Mutating a nanobody against a HicB family antitoxin

The target is a bacterial HicB family antitoxin from a type II toxin-antitoxin system, possibly just one domain of the protein.

Target sequence: MLEPDRYTYHVKWSEEDEEYVALCAKFPSLSWLDESPEVALHGIRRLVADVVADLEANDEVIPKPIAVR

Starting nanobody: QVQLVESGGGLVQAGGSLRLSCAASGSTGNFYRMGWYRQAPGKERELVAAIRDDGRIKYADSVKGRFTISRDNAKNTVYLQMNSLKPEDTAVYYCNFRQRVWERLSFTYEYYWGKGTPVTVSS

Here is the predicted structure of the unmutated complex.
Amino acid sequence: MLEPDRYTYHVKWSEEDEEYVALCAKFPSLSWLDESPEVALHGIRRLVADVVADLEANDEVIPKPIAVR
Amino acid sequence: QVQLVESGGGLVQAGGSLRLSCAASGSTGNFYRMGWYRQAPGKERELVAAIRDDGRIKYADSVKGRFTISRDNAKNTVYLQMNSLKPEDTAVYYCNFRQRVWERLSFTYEYYWGKGTPVTVSS
């Protein structure tokens, strides 16, 4: 079972967006913006979970977290 | 193509009130953040107020207690009720809408700006 907590996430302040940007290393085209860094992190985790579910439903390759074989 | 139309600006005496409106047309999605910015001559554009789809609201310190932001999601419209206006509130007010665009494996953000509505507060 792949869980969103096993991916590597980064949260940083974006001066241009005036919000925190949460990113996931294995899904570089995904991001979540929020004024709260905690909400941004929760948002990117949920977005990654939705993308993983879509990939699985279509029998496509799912990027692996570092610790998963 | 999304277009934003502001209304409600004008000339008002100090201490008076104005209500700004901004409506989006051509939208096929939901806006997660709607807001108002203002720019006075010779100054940088500054955030006045923002309201998110989850109900969170942010105000600039200079307007807290005097301005109220609200939104009507059915009409894709944001409002700014401006009470107890001061000459310092004189500026062009711009609405700004932010939208998330999910294209299956990529997730991007679209920012839309109105053309601006002038507000002048005379003393």
């Amino acid at each position: 079972m792949l869980e969103p907590d096993r991916y590597t996430y980064h949260v940083k302040w974006s001066e241009e967006d005036e919000e925190y940007v949460a990113l996931c290393a294995k899904f570089p085209s995904l991001s979540w913006l929020d004024e709260s860094p905690e909400v941004a992190l929760h948002g990117i985790r949920r977005l990654v979970a939705d993308v993983v579910a879509d990939l699985e439903a279509n029998d496509e390759v799912i990027p692996k977290p570092i610790a998963v074989r | 193509q999304v277009q934003l139309v502001e209304s409600g600006g004008g000339l008002v005496q100090a201490g008076g009130s104005l209500r700004l409106s901004c409506a989006a047309s051509g939208s096929t999605g939901n806006f997660y953040r709607m807001g108002w910015y203002r720019q006075a001559p010779g100054k940088e554009r500054e955030l006045v107020a923002a309201i998110r789809d989850d109900g969170r609201i942010k105000y600039a310190d200079s307007v807290k207690g005097r301005f109220t932001i609200s939104r009507d999601n059915a009409k894709n419209t944001v409002y700014l009720q401006m009470n107890s206006l001061k000459p310092e509130d004189t500026a062009v007010y711009y609405c700004n809408f932010r939208q998330r665009v999910w294209e299956r494996l990529s997730f991007t953000y679209e920012y839309y700006w109105g053309k601006g509505t002038p507000v002048t507060v005379s003393s």

Numbering runs sequentially along each chain, not by an antibody scheme. The target's site includes an acidic stretch from E16 to E19, a loop and strand from S29 to D34, and a helical face bearing L47, D54 and L55. All structures and binding changes here are computed predictions, not measurements. Each mutant is compared with the reference, the best design so far.

1. R33K with Y111L comes out far ahead in the prediction. In CDR1, K33 keeps arginine's salt bridge to target E19 and adds a hydrogen bond to the D17 backbone. In CDR3, position 111 trades its contacts with target D17 for packing on E16. Binder Y32 gains a hold on target E19 and L33, while binder R52, R56 and R98 each lose a polar contact. Neither mutation can be credited alone, and both enter the reference.

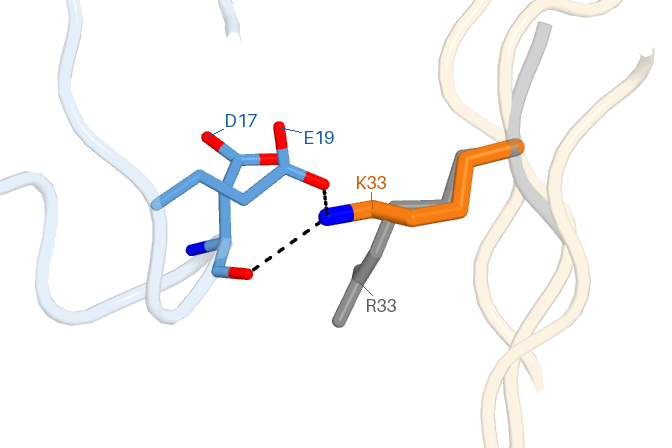
R33K near target D17 and E19, with the old binder laid onto the new pose; close-ups show old side chains gray, new ones orange and target residues blue. Dashes in these pictures mark polar contacts in a single prediction; the text counts only contacts that most of the models share.

2. T108D, in CDR3, comes out level. Aspartate hydrogen-bonds to target S31 as threonine does, and a bond to target S29 passes from binder S106 to L105. Either small polar side chain seems to serve, and the reference stands.

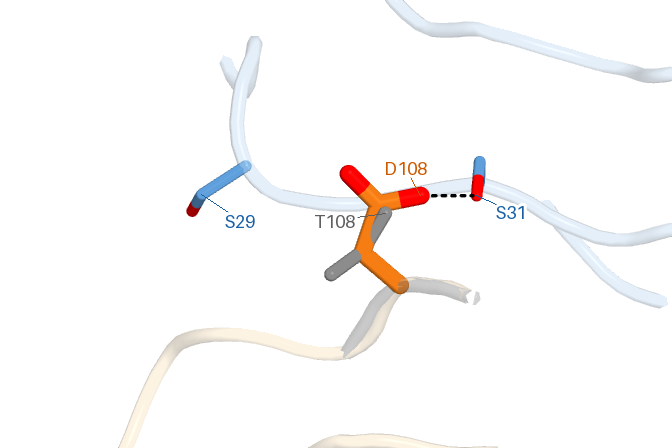
T108D beside target S29 and S31.

3. R52G with Y109F falls far behind, with no reliable placement on the target. In the reference, CDR2's R52 forms a salt bridge with target D34, while Y109 rests on W32 and L33 and bonds to the L33 backbone. Losing the charge, the hydroxyl or both could be responsible.

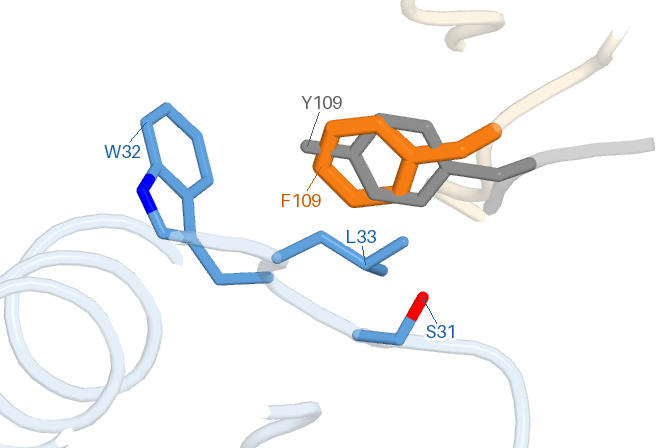
Y109F with target S31, W32 and L33.

4. The prediction puts R98S with F107G far behind, and the binding mode becomes uncertain. These CDR3 mutations remove a salt bridge to target D17 and a ring lying against target W32 and L47. Glycine may also loosen the backbone that pairs with target S29 and S31.

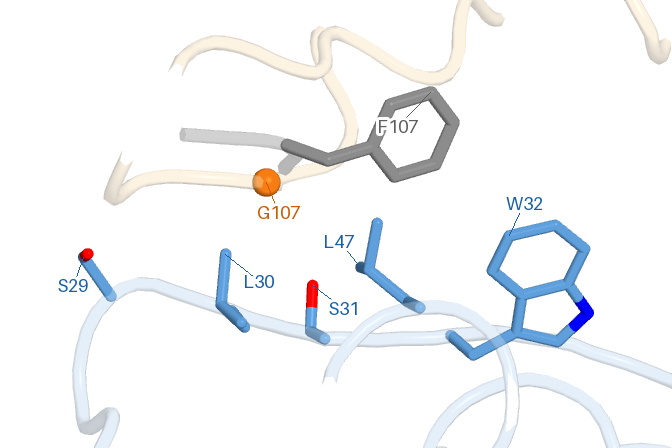
F107G with target S29, L30, S31, W32 and L47.

5. F31I comes out plainly ahead and joins the reference. Neither side chain at this CDR1 position touches the target consistently, so contacts do not explain the gain.

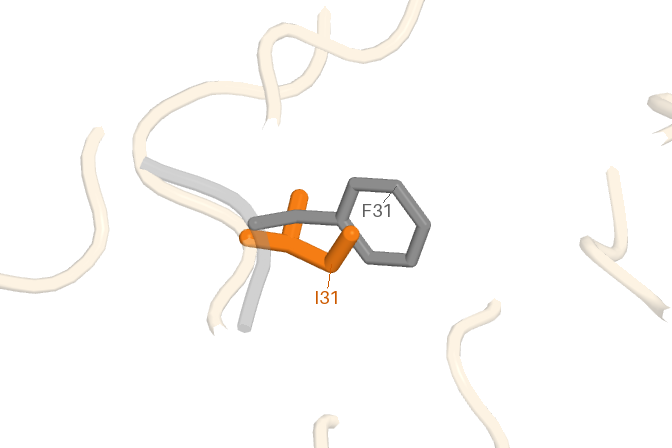
F31I, with no target residue close enough to draw.

6. R52G with R104Y lands far behind and yields no dependable pose. The reference's R52 pairs with target D34, and R104 in CDR3 with D54 and E60. Neither replacement is charged, which probably costs anchors on two separate acidic patches.

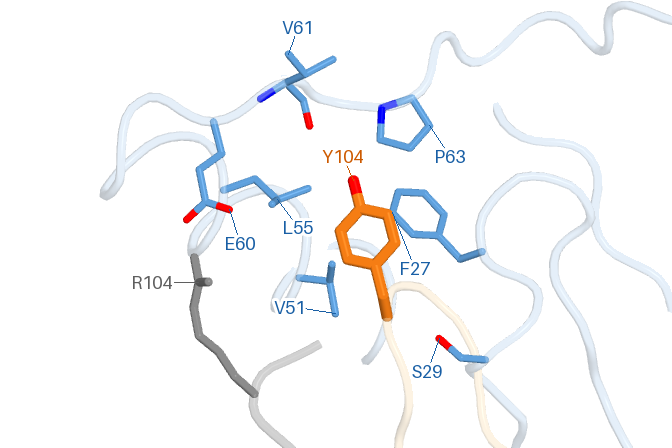
R104Y laid onto the earlier design's pose, with target F27, S29, V51, L55, E60, V61 and P63.

7. T108D with L111R moves plainly ahead in the prediction. R111 keeps leucine's packing on target E16 and adds salt bridges to E16 and D17. D108 turns a glancing contact into a hydrogen bond with target S31. Around them, binder Y37 gains packing on target E16 and R52 a bridge to E19, while binder R98 and S106 lose contacts. Since T108D alone was level on an earlier reference, the arginine is the likelier contributor. Both are carried forward.

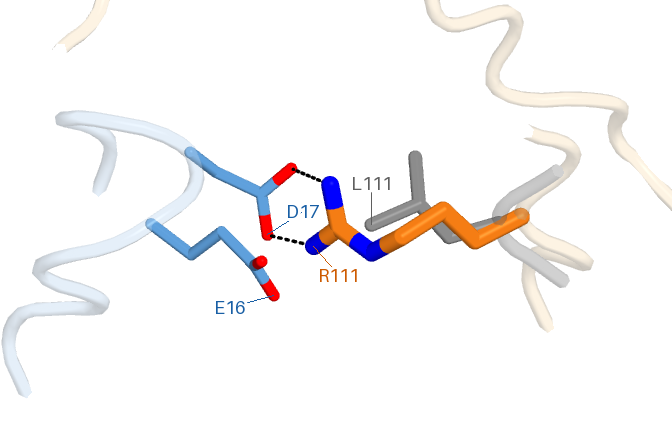
L111R beside target E16 and D17.

8. F107L with Y109D comes out far behind, without a trustworthy pose. The two original rings cover target W32, L33 and L47. Leucine is smaller, and aspartate brings charge to a greasy surface on an acidic target, so either might weaken the fit.

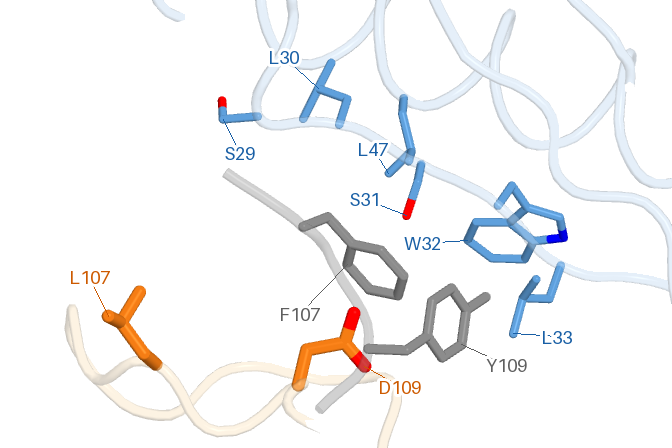
F107L and Y109D laid onto the earlier design's pose, with target S29 to L33 and L47.

9. Y109L with R111Y also drops far behind, and its placement is unresolved. Leucine lacks the ring and hydroxyl that Y109 presents to target W32 and L33, and tyrosine cannot replace R111's salt bridges to E16 and D17. Their shares of the loss are unknown.

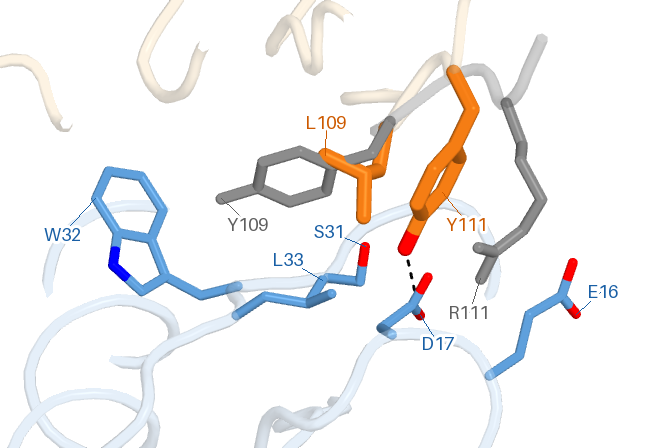
Y109L and R111Y with target E16, D17, S31, W32 and L33.

10. For R52N with K58H, both in CDR2, the prediction is far behind, with no convincing complex. R52 bridges target E19 and D34 in the reference, and K58 bonds to the E18 backbone. The shorter, largely neutral replacements probably suit this acidic surface less well.

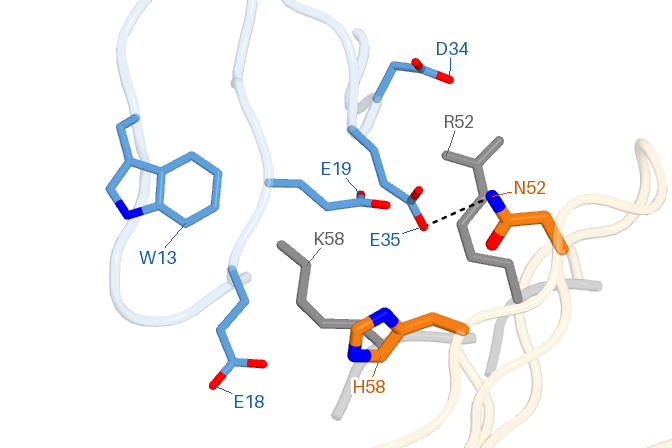
R52N and K58H with target W13, E18, E19, D34 and E35.

11. L105P, in CDR3, comes out far behind. Leucine packs on target L55 and bonds through its backbone to S29, whereas proline only grazes S29 and L30. This lone mutation suggests that the position needs leucine's hydrophobic reach, its backbone geometry or both.

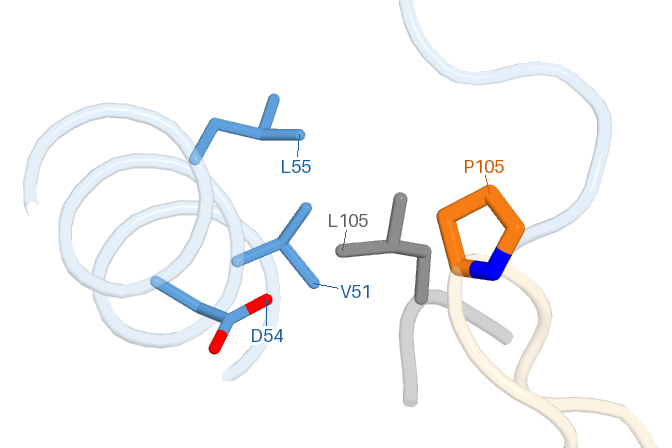
L105P with target V51, D54 and L55.

12. R104G with F107L finishes far behind. Glycine gives up the salt bridges to target D54 and E60. L107 still packs on target W32 and L47 and pairs with the S29 backbone, but no longer with S31. Binder Y32 loses its contacts too, and new ones from binder K33, R56 and R100 apparently fail to compensate.

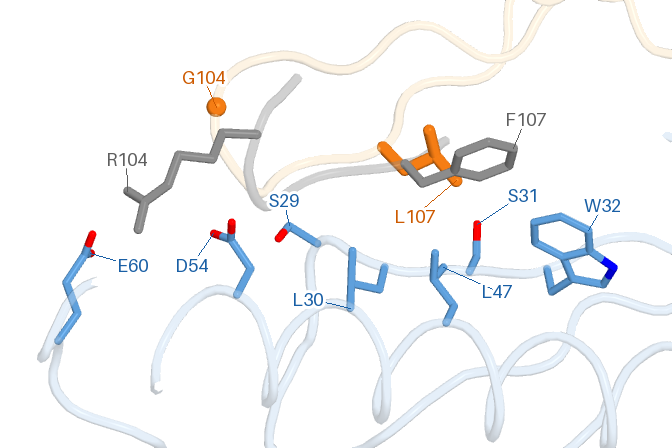
F107L and R104G with target S29 to W32, L47, D54 and E60.

13. R98E with F107S is far behind in the prediction. A salt bridge to target D17 gives way to a negative charge near D17 and E19, which is probably repulsive. S107 preserves the backbone pairing and adds contacts with target L30 and S31, but leaves W32 and L47. Binder Y37 and K58 also lose contacts.

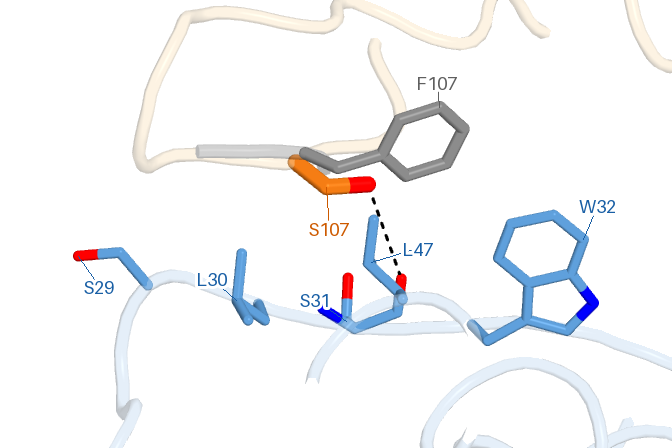
F107S with target S29 to W32 and L47.

14. K58R comes out even, leaving the reference unchanged. A hydrogen bond to the backbone of target E18 becomes a salt bridge with its side chain. Either long, basic residue seems acceptable, and a new salt bridge need not mean a gain.

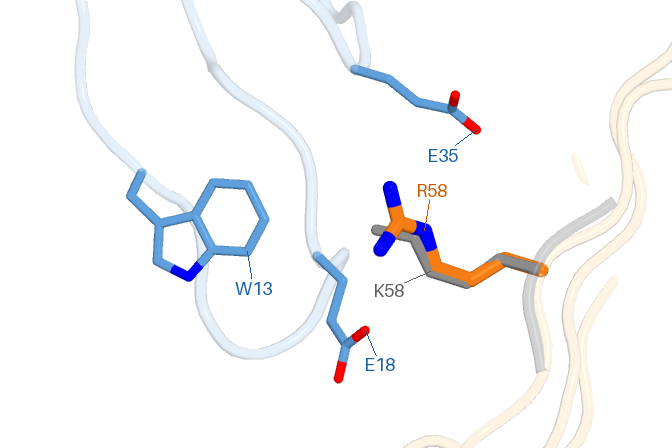
K58R with target W13, E18 and E35.

15. S106H with F107S ends up far behind. In CDR3, histidine packs on target S29, which serine only brushes. S107 retains the backbone pairing and touches target L47 but loses W32, where binder R100 and W102 now pack. The missing ring is a plausible cause, though histidine is never tested alone.

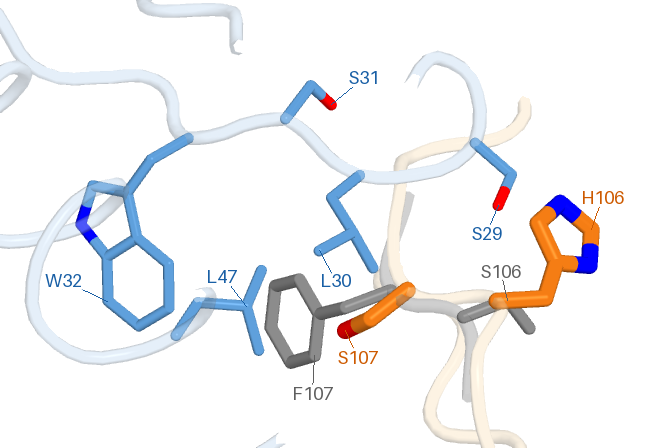
F107S and S106H with target S29 to W32 and L47.

16. R56D with L105Y comes out far behind and has no well-defined pose. CDR2's R56 only skirts target D34 and E35, but an aspartate there could be repelled. Tyrosine may be too bulky for leucine's place against target L55.

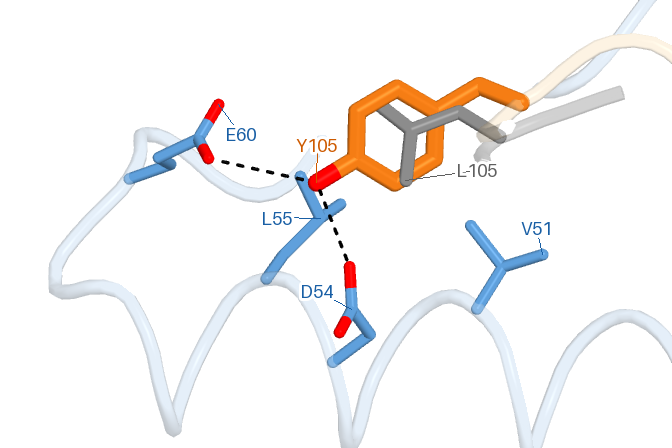
L105Y with target V51, D54, L55 and E60.

17. K33R with R52T comes out plainly behind. R33 reproduces lysine's bonds to target D17 and E19, while T52 loses the salt bridges to E19 and D34. Position 52 is therefore the stronger suspect, even with binder R56 gaining a bridge to target E35.

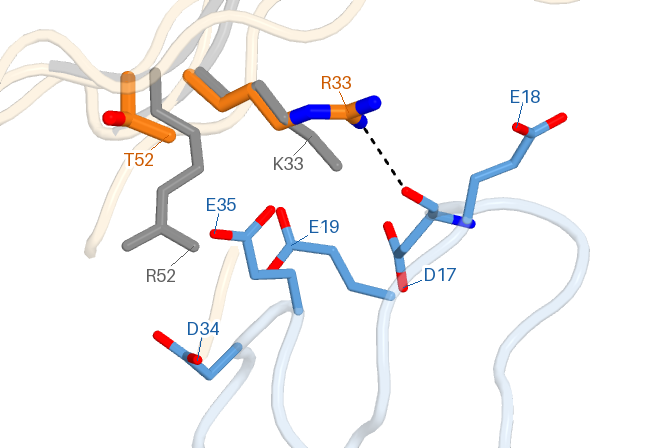
K33R and R52T with target D17, E18, E19, D34 and E35.

18. K33R with L105G slips far behind. R33 keeps the bonds to target D17 and E19 and adds packing on L33, but G105 loses both S29 and L55. The pose shifts, detaching binder Y32 while binder R52, R56 and R100 gain contacts. Losing leucine is a likely factor, as with proline, but is not isolated here.

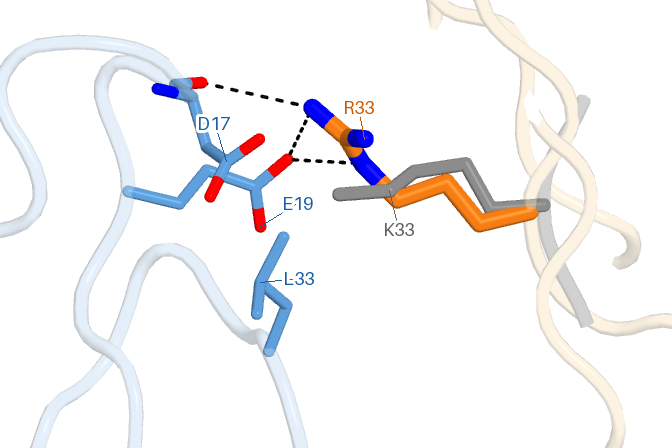
K33R with target D17, E19 and L33, the old binder laid onto the new pose.

19. R98K ties with the reference and is not adopted. Lysine packs on target D17 instead of forming a salt bridge, and binder Y37, K58 and R111 each lose a contact. That particular bridge appears dispensable when the positive charge stays.

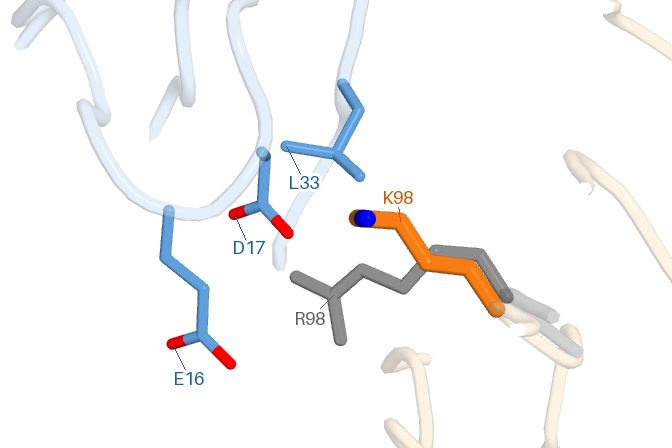
R98K with target E16, D17 and L33.

The best design is mutant 7, which carries F31I, R33K, T108D and Y111R relative to the start. It comes out far ahead of that start in the prediction, with a confidently modelled interface.

Final nanobody: QVQLVESGGGLVQAGGSLRLSCAASGSTGNIYKMGWYRQAPGKERELVAAIRDDGRIKYADSVKGRFTISRDNAKNTVYLQMNSLKPEDTAVYYCNFRQRVWERLSFDYERYWGKGTPVTVSS

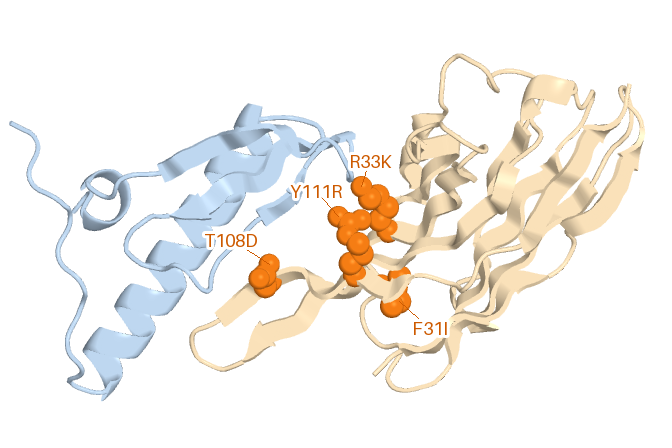
The final complex, with the target pale blue, the binder pale orange and side chains that differ from the start as orange spheres.

The predictions favor a binder that meets this target's acidic patches with long, positive side chains: K33 and R52 at target E19, R52 also at D34, R111 at E16 and D17, and R104 at D54 and E60. Binder positions 58 and 98 accept lysine or arginine. Binder Y32 supports the contact with target E19, and framework residues Y37, R45 and L47 meet target E16 and E18.

The favored CDR3 also supplies hydrophobic packing, with L105 on target L55, F107 on W32 and L47, and Y109 on W32 and L33. Its backbone pairs with target S29 and S31, and position 108 takes threonine or aspartate. Away from the contacts, isoleucine is preferred at binder position 31.

The predictions argue against proline at binder position 105. They also disfavor removing the charge at 52 or 104, placing acids near the target's own, and replacing the side chains at 107 or 109, although these warnings all rest on paired mutations.